# Tuning an antibody Fv against a bacterial DUF4160 protein

A tryptophan sits in a short helix just after three consecutive prolines, and it is the landmark of this site on a bacterial DUF4160 domain-containing protein. Around it lie a longer, largely polar helix and a loop with two adjacent glycines. Every structure and binding effect described here is computed, and nothing has been measured.

Target sequence: MPFELKIPPPWRSQGWKVKVRDRERVEPPHVTILHKTTAWRLELRGGEFLDREPDPGRVPHQVIDWVRQNIEVFRSNWDRMYPENPLASRRPDCEDDESQEK

Starting Fv, heavy and light variable domains: VH: EVQLVQSGAEVKKPGESLRISCKGSGYTFTSNAIEWVRQMPGKGLEWMGDILPFNSKTTYSPSFQGHVTISADKSISTAYLQWSSLKASDTAMYYCARYLYTDDGLDVYWGQGTLVTVSS VL: DIVMTQTPLSLPVTPGEPASISCKSSQSLLYPNSNINDLTWYLQKPGQSPQLLIYWASNRASGVPDRFSGSGSGTDFTLKISRVEAEDVGVYYCQNTLQAPKTFGQGTKLEIK

In silico complex, binder last:
């Protein structure tokens, strides 16, 4: 199941959607911003766009800000949906996230 | 109830360092940008900059770039404004603010302000 | 930087009368491909932190009386108070909230005469 955090009005009623899609393979962890048939990928480590095309300038700044302000929600859901490609960063002295039960 | 609580008033001399704080309480769900605003005595509001706590990315007004440092500790929902060497012209009220954009529209939460007095 | 210019800077009013404050930006505050302007109005009452009045040029914030209204688009914006009350005294600011630096207007001091 894809994860969606619904962007508030007015952008929601204008067709803007923000999702962690459920069919991403081993891609950089990202959230997808959708408007009509256009999709932009914003990576979850630094909150920056992955692609130059489509032009990120077409995305309203408030939509971008809202995604970044809620980035922790998207990060958590990415890790839940893609346990074999998690975003959770390894601490400098930590070898393996799966071993945190030690 | 969402609140931003700032550290107490400061009286300092030119050349001293200072760090003031802005702590959010009453929320546990998302980290939002924390904004800093200066108001010199008898003057208007000036946007200083902001920080996005999850990655510590800051944006500064050109007027304040290099003069102050904005930082945050997202684990305790606290933002900081810091000077390495205060000037008398830094005498002002300093506010932090946080925007919250939800289905109910937009709200802005302001701290109570921190008065910084720098005099010889 | 987007320069925000408020007029008037001082606004004495009689209670019960209307008031109007102009805010002009040096660049459009309109989001591309929309009719949404990211212009914010605040009131700072004497001795208090600023409080939000209007967001996106025309949306009243929660708890703001309907005697306050915002209008305008692009570079020209107006805050109106249909009937001024004593508690409306303070300094009104517009702010560019479209892009950093998120500059404020100079402020309009509303006073009861």
């Amino acid at each position: 199941m894809p994860f969606e955090l619904k962007i508030p009005p007015p952008w929601r009623s204008q067709g803007w959607k923000v999702k962690v899609r459920d069919r991403e393979r081993v891609e950089p962890p990202h959230v997808t911003i959708l408007h009509k048939t256009t999709a932009w990928r914003l990576e979850l480590r630094g909150g920056e766009f992955l692609d130059r095309e489509p032009d990120p300038g077409r995305v309203p700044h408030q939509v971008i800000d809202w995604v970044r302000q809620n980035i922790e929600v998207f990060r958590s859901n990415w890790d839940r949906m893609y346990p074999e490609n998690p975003l959770a960063s390894r601490r400098p002295d930590c070898e393996d996230d799966e071993s945190q039960e030690k | 109830e969402v609140q931003l609580v700032q550290s107490g008033a400061e009286v300092k001399k030119p050349g001293e360092s200072l760090r003031i704080s802005c702590k959010g309480s009453g929320y546990t769900f998302t980290s939002n940008a924390i904004e800093w605003v200066r108001q010199m005595p008898g003057k208007g509001l000036e946007w200083m900059g902001d920080i996005l706590p999850f990655n510590s990315k800051t944006t500064y007004s050109p007027s304040f770039q290099g003069h102050v440092t904005i930082s945050a500790d997202k684990s305790i929902s606290t933002a900081y404004l810091q000077w390495s060497s205060l000037k008398a012209s830094d005498t002002a009220m300093y506010y932090c603010a946080r925007y919250l954009y939800t289905d109910d529209g937009l709200d802005v939460y302001w701290g109570q302000g921190t008065l910084v007095t720098v005099s010889s | 930087d987007i320069v925000m210019t408020q007029t008037p800077l001082s606004l004495p009013v009689t209670p019960g009368e209307p008031a109007s404050i102009s805010c002009k930006s040096s660049q459009s505050l309109l989001y591309p491909n929309s009719n949404i302007n990211d212009l914010t109005w605040y009131l700072q009452k004497p001795g208090q932190s600023p409080q939000l009045l209007i967001y996106w040029a025309s949306n009243r914030a929660s708890g703001v009386p309907d005697r306050f209204s915002g209008s305008g688009s692009g570079t020209d914006f107006t805050l109106k108070i249909s009937r001024v009350e004593a508690e409306d005294v303070g300094v009104y600011y517009c702010q560019n909230t479209l892009q950093a630096p998120k500059t404020f207007g100079q402020g309009t001091k509303l006073e009861i005469k």

Numbering runs sequentially along each chain, not by an antibody scheme. Antibody residues are marked heavy or light, and all others belong to the target.

At the start, heavy Tyr101 in CDR-H3 lies among Ile7, Pro8, Pro9, Trp11, Gln62 and Trp66, while CDR-L1 also meets Trp11. CDR-H2 covers Gly46, Gly47 and Arg68. Each mutant is compared with the baseline, the best design up to that point.

## Mutant 1

Heavy N32Y, heavy Y99F and light L98F together give a far poorer predicted binder. In the baseline, heavy Asn32 (CDR-H1) grazes Gln69, light Leu98 (CDR-L3) grazes His61, and heavy Tyr99 (CDR-H3) has no regular partner. Two larger rings at the rim might crowd the interface, but the mutant cannot be placed reliably enough to tell.

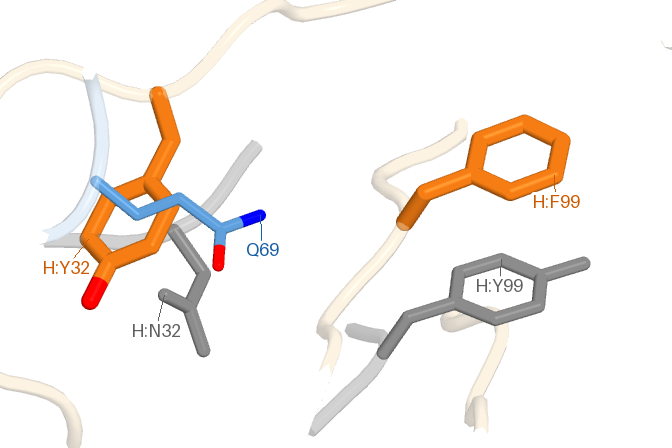
Heavy N32Y and Y99F with Gln69; in the close-ups, old side chains are gray, new ones orange and target residues blue. Here and below, any dashes link polar atoms that lie close in one sampled model; a bond that most other predictions lack is treated as absent in the text.

## Mutant 2

With heavy L52I, heavy T102D and light Y31D, the modelled interaction is essentially unchanged. Heavy Ile52 makes less contact with Arg68 than the leucine does, and heavy Asp102 only brushes Pro8, like the threonine. Light Asp31 gives up the ring's packing against Trp11, Pro60, His61 and Gln62, and heavy Tyr101 loses some contacts too.

Light Asn33, however, gains a hydrogen bond to the Gly57 backbone and rests against Arg58 and Pro60, which may offset the losses. The baseline stays.

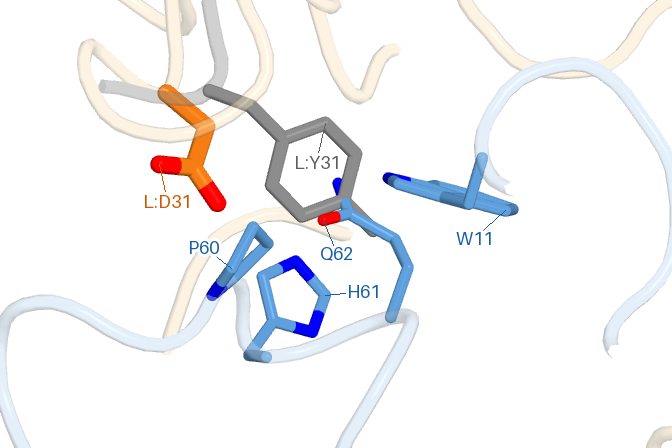
Light Y31D with Trp11, Pro60, His61 and Gln62.

## Mutant 3

Heavy T102L plus light S34N makes the modelled interaction much weaker. Light Ser34 in CDR-L1 lies against Trp11, and heavy Thr102 just reaches Pro8. Both replacements are bulkier and may lack room, though no dependable complex emerges to show it.

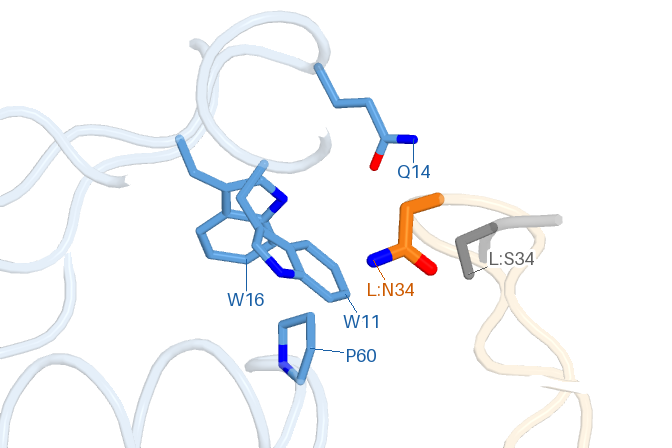
Light S34N with Trp11, Gln14, Trp16 and Pro60.

## Mutant 4

Pairing heavy N32Y with light L98F yields a much poorer predicted binder, again with no trustworthy placement. This is mutant 1 without heavy Y99F, so the loss does not require that substitution. The ring near Gln69, the ring near His61 or their combination could be responsible.

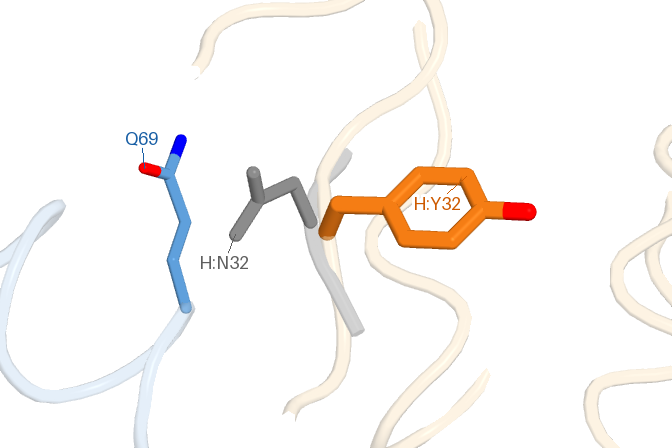
Heavy N32Y near Gln69, with the mutant laid onto the baseline pose.

## Mutant 5

The modelled interaction gets far weaker with heavy N32R, A33G and Y101F. Heavy Tyr101 hydrogen-bonds to the backbone of Pro8 and Pro9, and phenylalanine lacks its hydroxyl. Meanwhile, arginine adds bulk and charge near Gln69, and glycine may loosen CDR-H1. The geometry is too uncertain to separate these possibilities.

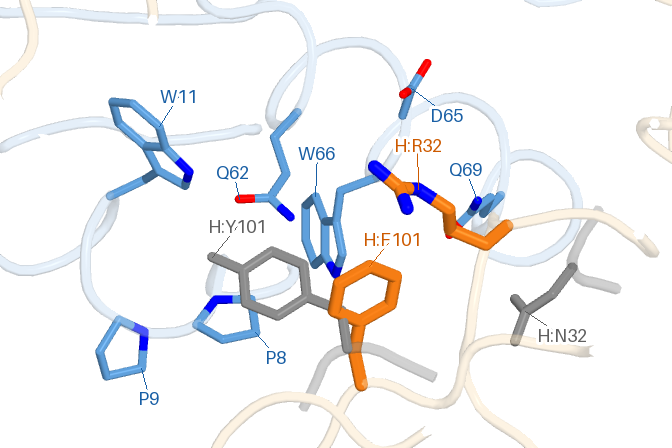
Heavy Y101F and N32R laid onto the baseline pose, with Pro8, Pro9, Trp11, Asp65, Trp66 and Gln69.

## Mutant 6

Combining heavy L52F, Y101R and D103E produces a far poorer predicted binder with no well-defined binding mode. Arginine at heavy 101 would bring a charge among prolines and tryptophans, plausibly a bad match. The other substitutions enlarge the leucine against Arg68 and lengthen the aspartate paired with Arg12, so either could contribute.

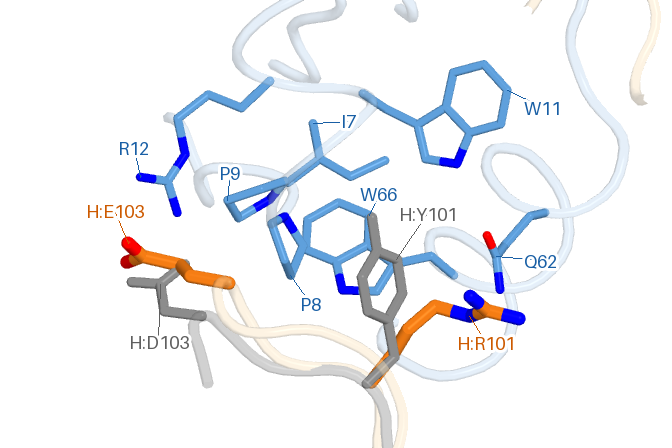
Heavy Y101R and D103E laid onto the baseline pose, with Ile7, Pro8, Pro9, Trp11, Arg12 and Trp66.

## Mutant 7

Heavy Y101F with light L98F leaves the modelled interaction much weaker, and the new contacts cannot be read reliably. The pair removes a hydroxyl by the prolines and adds a ring by His61. Each has appeared in earlier losses, but neither has been tried alone.

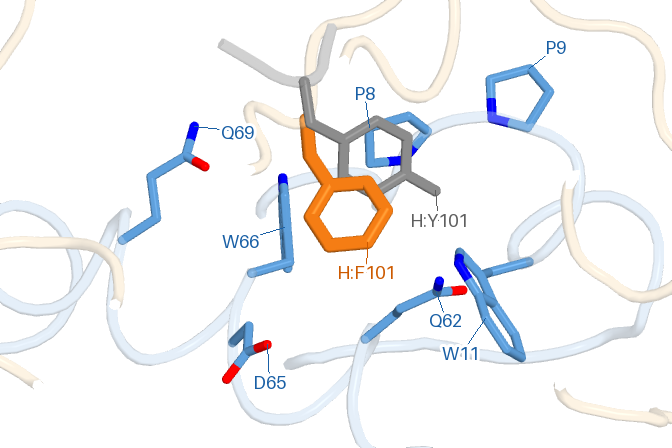
Heavy Y101F with Pro8, Pro9, Trp11, Gln62 and Trp66.

## Mutant 8

Heavy N32Y and L100K make a better predicted binder. Heavy Tyr32 now lies against Gln69, which the asparagine hardly reaches; a broad ring offers more surface to a glutamine side chain. Heavy Lys100 also brushes Gln69, whereas the leucine has no regular contact.

The credit cannot be divided, but the tyrosine evidently fits here, shifting suspicion in mutants 1 and 4 toward light L98F. Both substitutions enter the baseline.

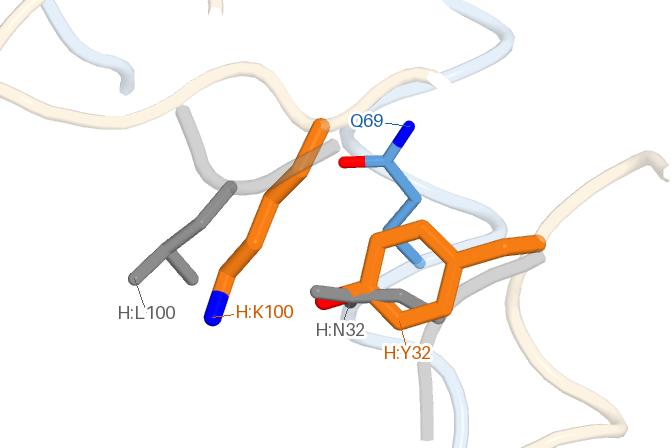
Heavy N32Y and L100K with Gln69.

## Mutant 9

With heavy K57H, light D38Y and light L98H, the Fv is a much poorer predicted binder. Heavy Lys57 in CDR-H2 forms a salt bridge with Glu48, which a mostly neutral histidine is unlikely to keep. The light substitutions put rings where the baseline only skims Gln62 and His61. Lost charge pairing and crowding are both plausible, but there is no credible model to check.

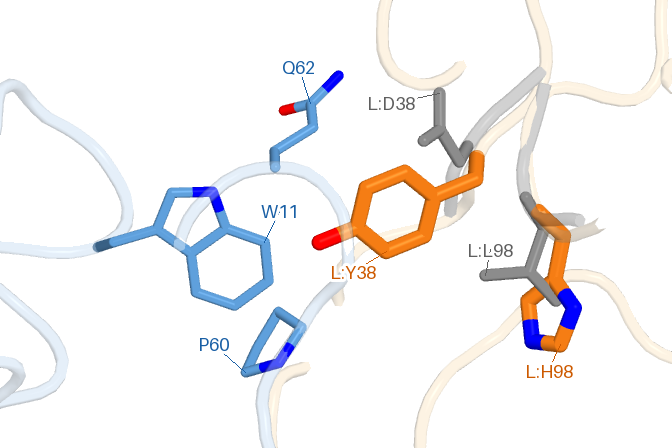
Light D38Y and L98H laid onto the baseline pose, with Trp11, Pro60 and Gln62.

## Mutant 10

The modelled interaction gets stronger with heavy A33K, F54M and L106P. Heavy Met54 keeps the phenylalanine's contacts with Gly46 and Ile71 but not Gly47. Heavy Pro106 drops a faint contact with Gln62, and heavy Lys33 brings a positive charge near Arg68. None of that obviously explains a gain.

The benefit may be indirect. Heavy Ser31 gains a hydrogen bond to the Arg68 backbone, light Ser34 gains one to Gln14, and heavy Lys57 no longer sits close to Arg68, although heavy Tyr101 loses packing against Ile7 and Pro9. All three substitutions are carried forward.

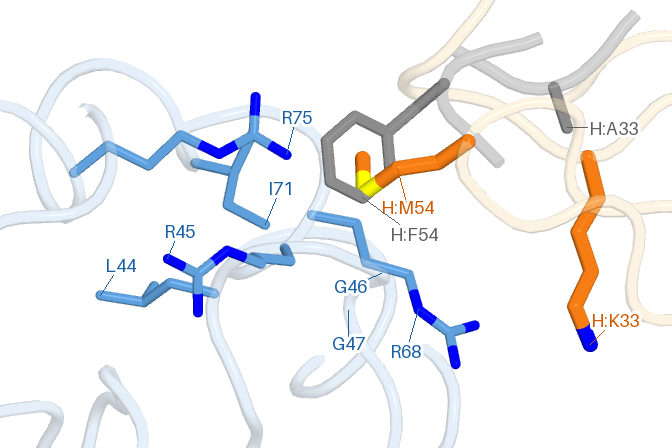
Heavy F54M and A33K with Gly46, Gly47, Arg68, Ile71 and Arg75.

## Mutant 11

Heavy M54F, heavy Y101F and light Y31N give a far poorer predicted binder whose position is unresolved. In this baseline, light Tyr31 lies against Trp11, Pro60 and His61 and hydrogen-bonds to His61. Asparagine cannot cover that much surface. Still, mutant 2 tolerates losing this ring, so the two heavy substitutions may matter as well.

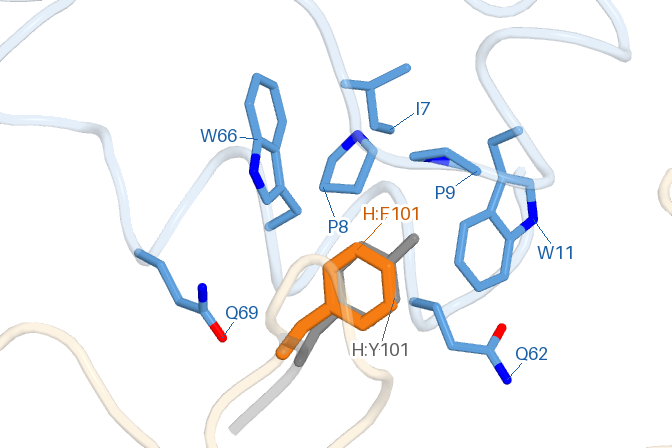
Heavy Y101F with Ile7, Pro8, Pro9, Trp11 and Trp66.

## Mutant 12

When heavy M54F and Y101F are joined by light L98F, the modelled interaction becomes much weaker. Heavy Phe54 contacts the same residues as the methionine, and light Phe98 still only grazes His61. Heavy Phe101 stays against Pro8, Trp11 and Trp66, exchanging the hydrogen bonds to the prolines for one from its own backbone to Gln69.

Heavy Lys33 gains a salt bridge with Asp65, but the hydrogen bonds from heavy Ser31 and light Ser34 disappear. These exchanges do not clearly account for so large a drop.

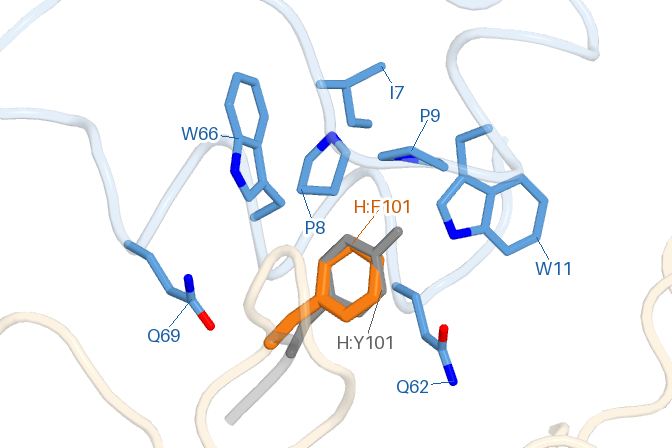
Heavy Y101F with Pro8, Pro9, Trp11, Trp66 and Gln69.

## Mutant 13

Heavy K33R, heavy M54F and light Y31D add up to a much poorer predicted binder. There are gains: heavy Arg33 pairs with Asp65, heavy Asp103 pairs with Arg12, and heavy Phe54 adds Gly47 and Arg68 to its contacts. Light Asn33 reaches Gly57 and Arg58, as in mutant 2.

However, light Asp31 loses Trp11 and the hydrogen bond to His61, heavy Ser31 loses its bond to Arg68, and heavy Tyr101 loosens from the prolines. The new salt bridges apparently do not compensate.

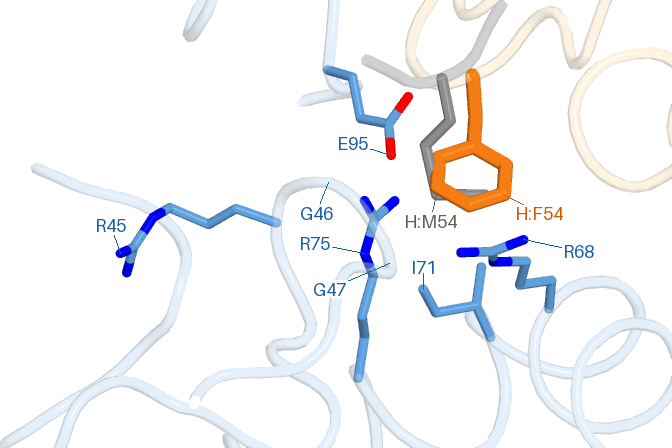
Heavy M54F with Gly46, Gly47, Arg68 and Ile71.

## Mutant 14

Heavy Y99F, Y101F and P106I, all in CDR-H3, make a better predicted binder. Heavy Phe101 loses the hydrogen bonds to the prolines but adds Ile7 and Gln62 to its packing against Pro8, Trp11 and Trp66, and its backbone bonds to Gln69. Heavy Phe99 skims Gln69 like the tyrosine, and heavy Ile106 restores a faint contact with Gln62. Heavy Asp103 pairs with Arg12, while light Ser34 lets go of Gln14.

A fully nonpolar ring plausibly suits this pocket. Since Y101F also appears in several losses, its effect seems to depend on the accompanying substitutions. All three join the baseline.

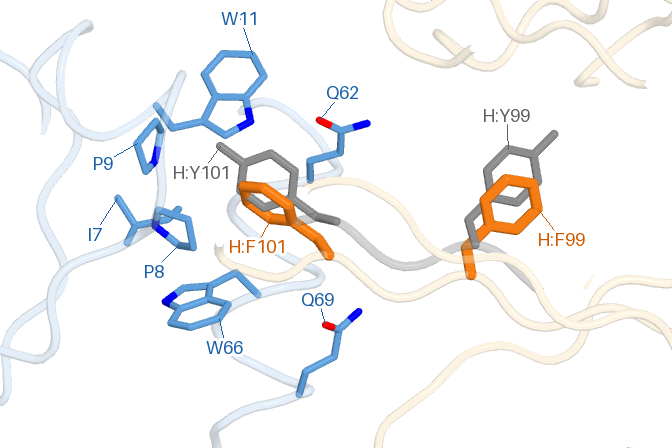
Heavy Y101F and Y99F with Ile7, Pro8, Trp11, Gln62, Trp66 and Gln69.

## Mutant 15

Heavy S31E, light S34A and light T97V weaken the modelled interaction severely, leaving no reliable structure. Heavy Ser31 bonds to the Arg68 backbone and sits against Gln69, a spot that may not suit a long, charged glutamate. The light substitutions each remove a hydroxyl, one near Trp11 and Gln14, the other on a residue whose backbone bonds to His61. The cause remains open.

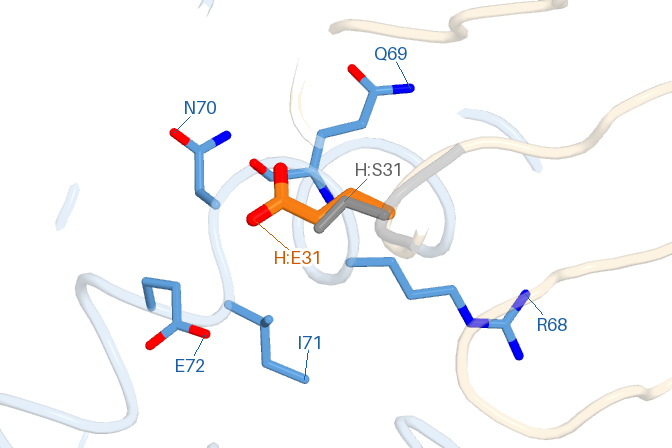
Heavy S31E laid onto the baseline pose, with Arg68, Gln69, Asn70, Ile71 and Glu72.

## Mutant 16

Light D38S with light L98H is a far poorer predicted binder. Light Asp38 in CDR-L1 hydrogen-bonds to both His61 and Gln62, while the shorter, neutral serine keeps only Gln62. Light His98 adds nothing to the leucine's faint contact with His61. The salt bridge from heavy Asp103 to Arg12 and a hydrogen bond from light Asn35 to Gln14 also vanish, suggesting a disturbance that spreads across the interface.

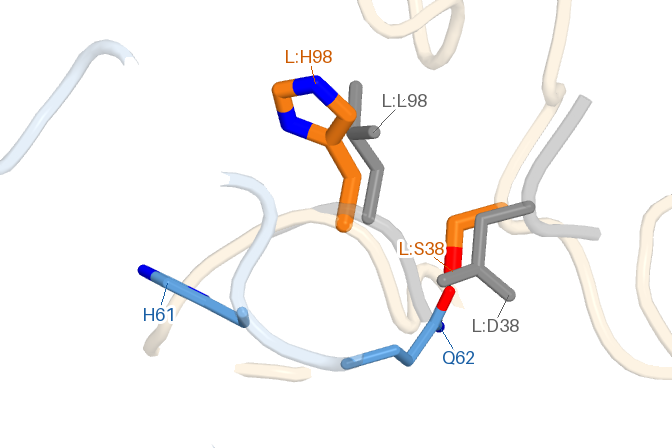
Light D38S and L98H with His61 and Gln62.

## Mutant 17

The modelled interaction gets weaker with heavy L52M, heavy F101L and light L98D. Heavy Leu101 keeps Pro8, Trp66 and the backbone bond to Gln69 but loses Ile7, Trp11 and Gln62, probably because it fills less of the pocket. Heavy Asp103 also loses its packing against Pro8, and light Asn35 its bond to Gln14.

Heavy Met52 still meets Arg68, now joined by heavy Met54, and the backbone of light Asp98 bonds to His61. These contacts do not appear to make up the difference.

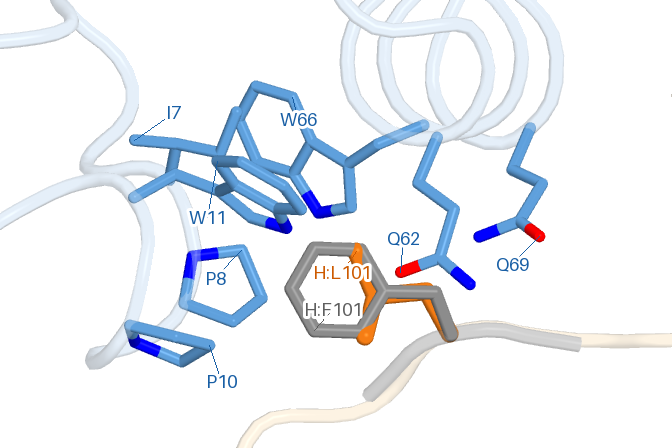
Heavy F101L with Ile7, Pro8, Trp11, Gln62 and Trp66.

## The best design and what the target wants

Mutant 14 is the best overall, a far better predicted binder than the start, with a confidently modelled interface. It carries heavy N32Y, A33K, F54M, Y99F, L100K, Y101F and L106I, and its light chain is unchanged.

Final Fv: VH: EVQLVQSGAEVKKPGESLRISCKGSGYTFTSYKIEWVRQMPGKGLEWMGDILPMNSKTTYSPSFQGHVTISADKSISTAYLQWSSLKASDTAMYYCARFKFTDDGIDVYWGQGTLVTVSS VL: DIVMTQTPLSLPVTPGEPASISCKSSQSLLYPNSNINDLTWYLQKPGQSPQLLIYWASNRASGVPDRFSGSGSGTDFTLKISRVEAEDVGVYYCQNTLQAPKTFGQGTKLEIK

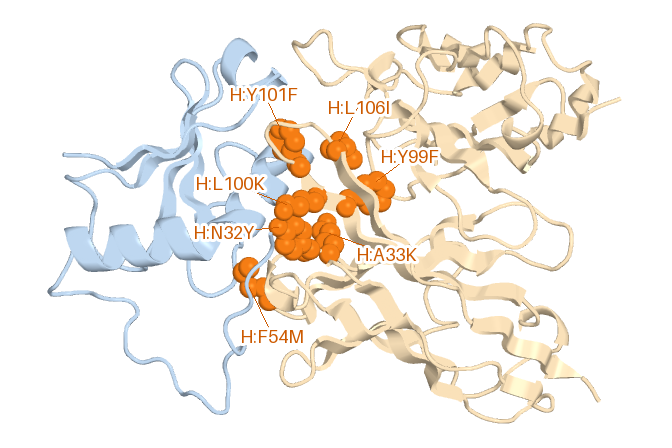
The final complex, with the target pale blue, the binder pale orange and side chains that differ from the start as orange spheres.

The predictions favor an aromatic ring at heavy 101, filling the pocket formed by Ile7, Pro8, Trp11, Gln62 and Trp66. Light Tyr31, Ile36 and Trp56 extend that cover over Pro10, Trp11 and Pro60.

Along the longer helix, they favor small, polar heavy Ser31 at the Arg68 backbone, heavy Tyr32 against Gln69, and light Asp38 bonding to both His61 and Gln62. Nonpolar heavy Leu52 and Met54 cover Arg68, Gly46 and Ile71. At the edges, heavy Lys57 and Asp103 complement the charges of Glu48 and Arg12, while heavy Asn55 and light Asn35 supply hydrogen bonds.

The predictions argue against arginine or leucine at heavy 101, replacing light Leu98 (especially with a ring), and restoring phenylalanine at heavy 54 in the later baseline. They also give no reason to trade existing packing and hydrogen bonds for a salt bridge to Asp65. Every substitution here comes with at least one other, so these preferences are inferred from combinations.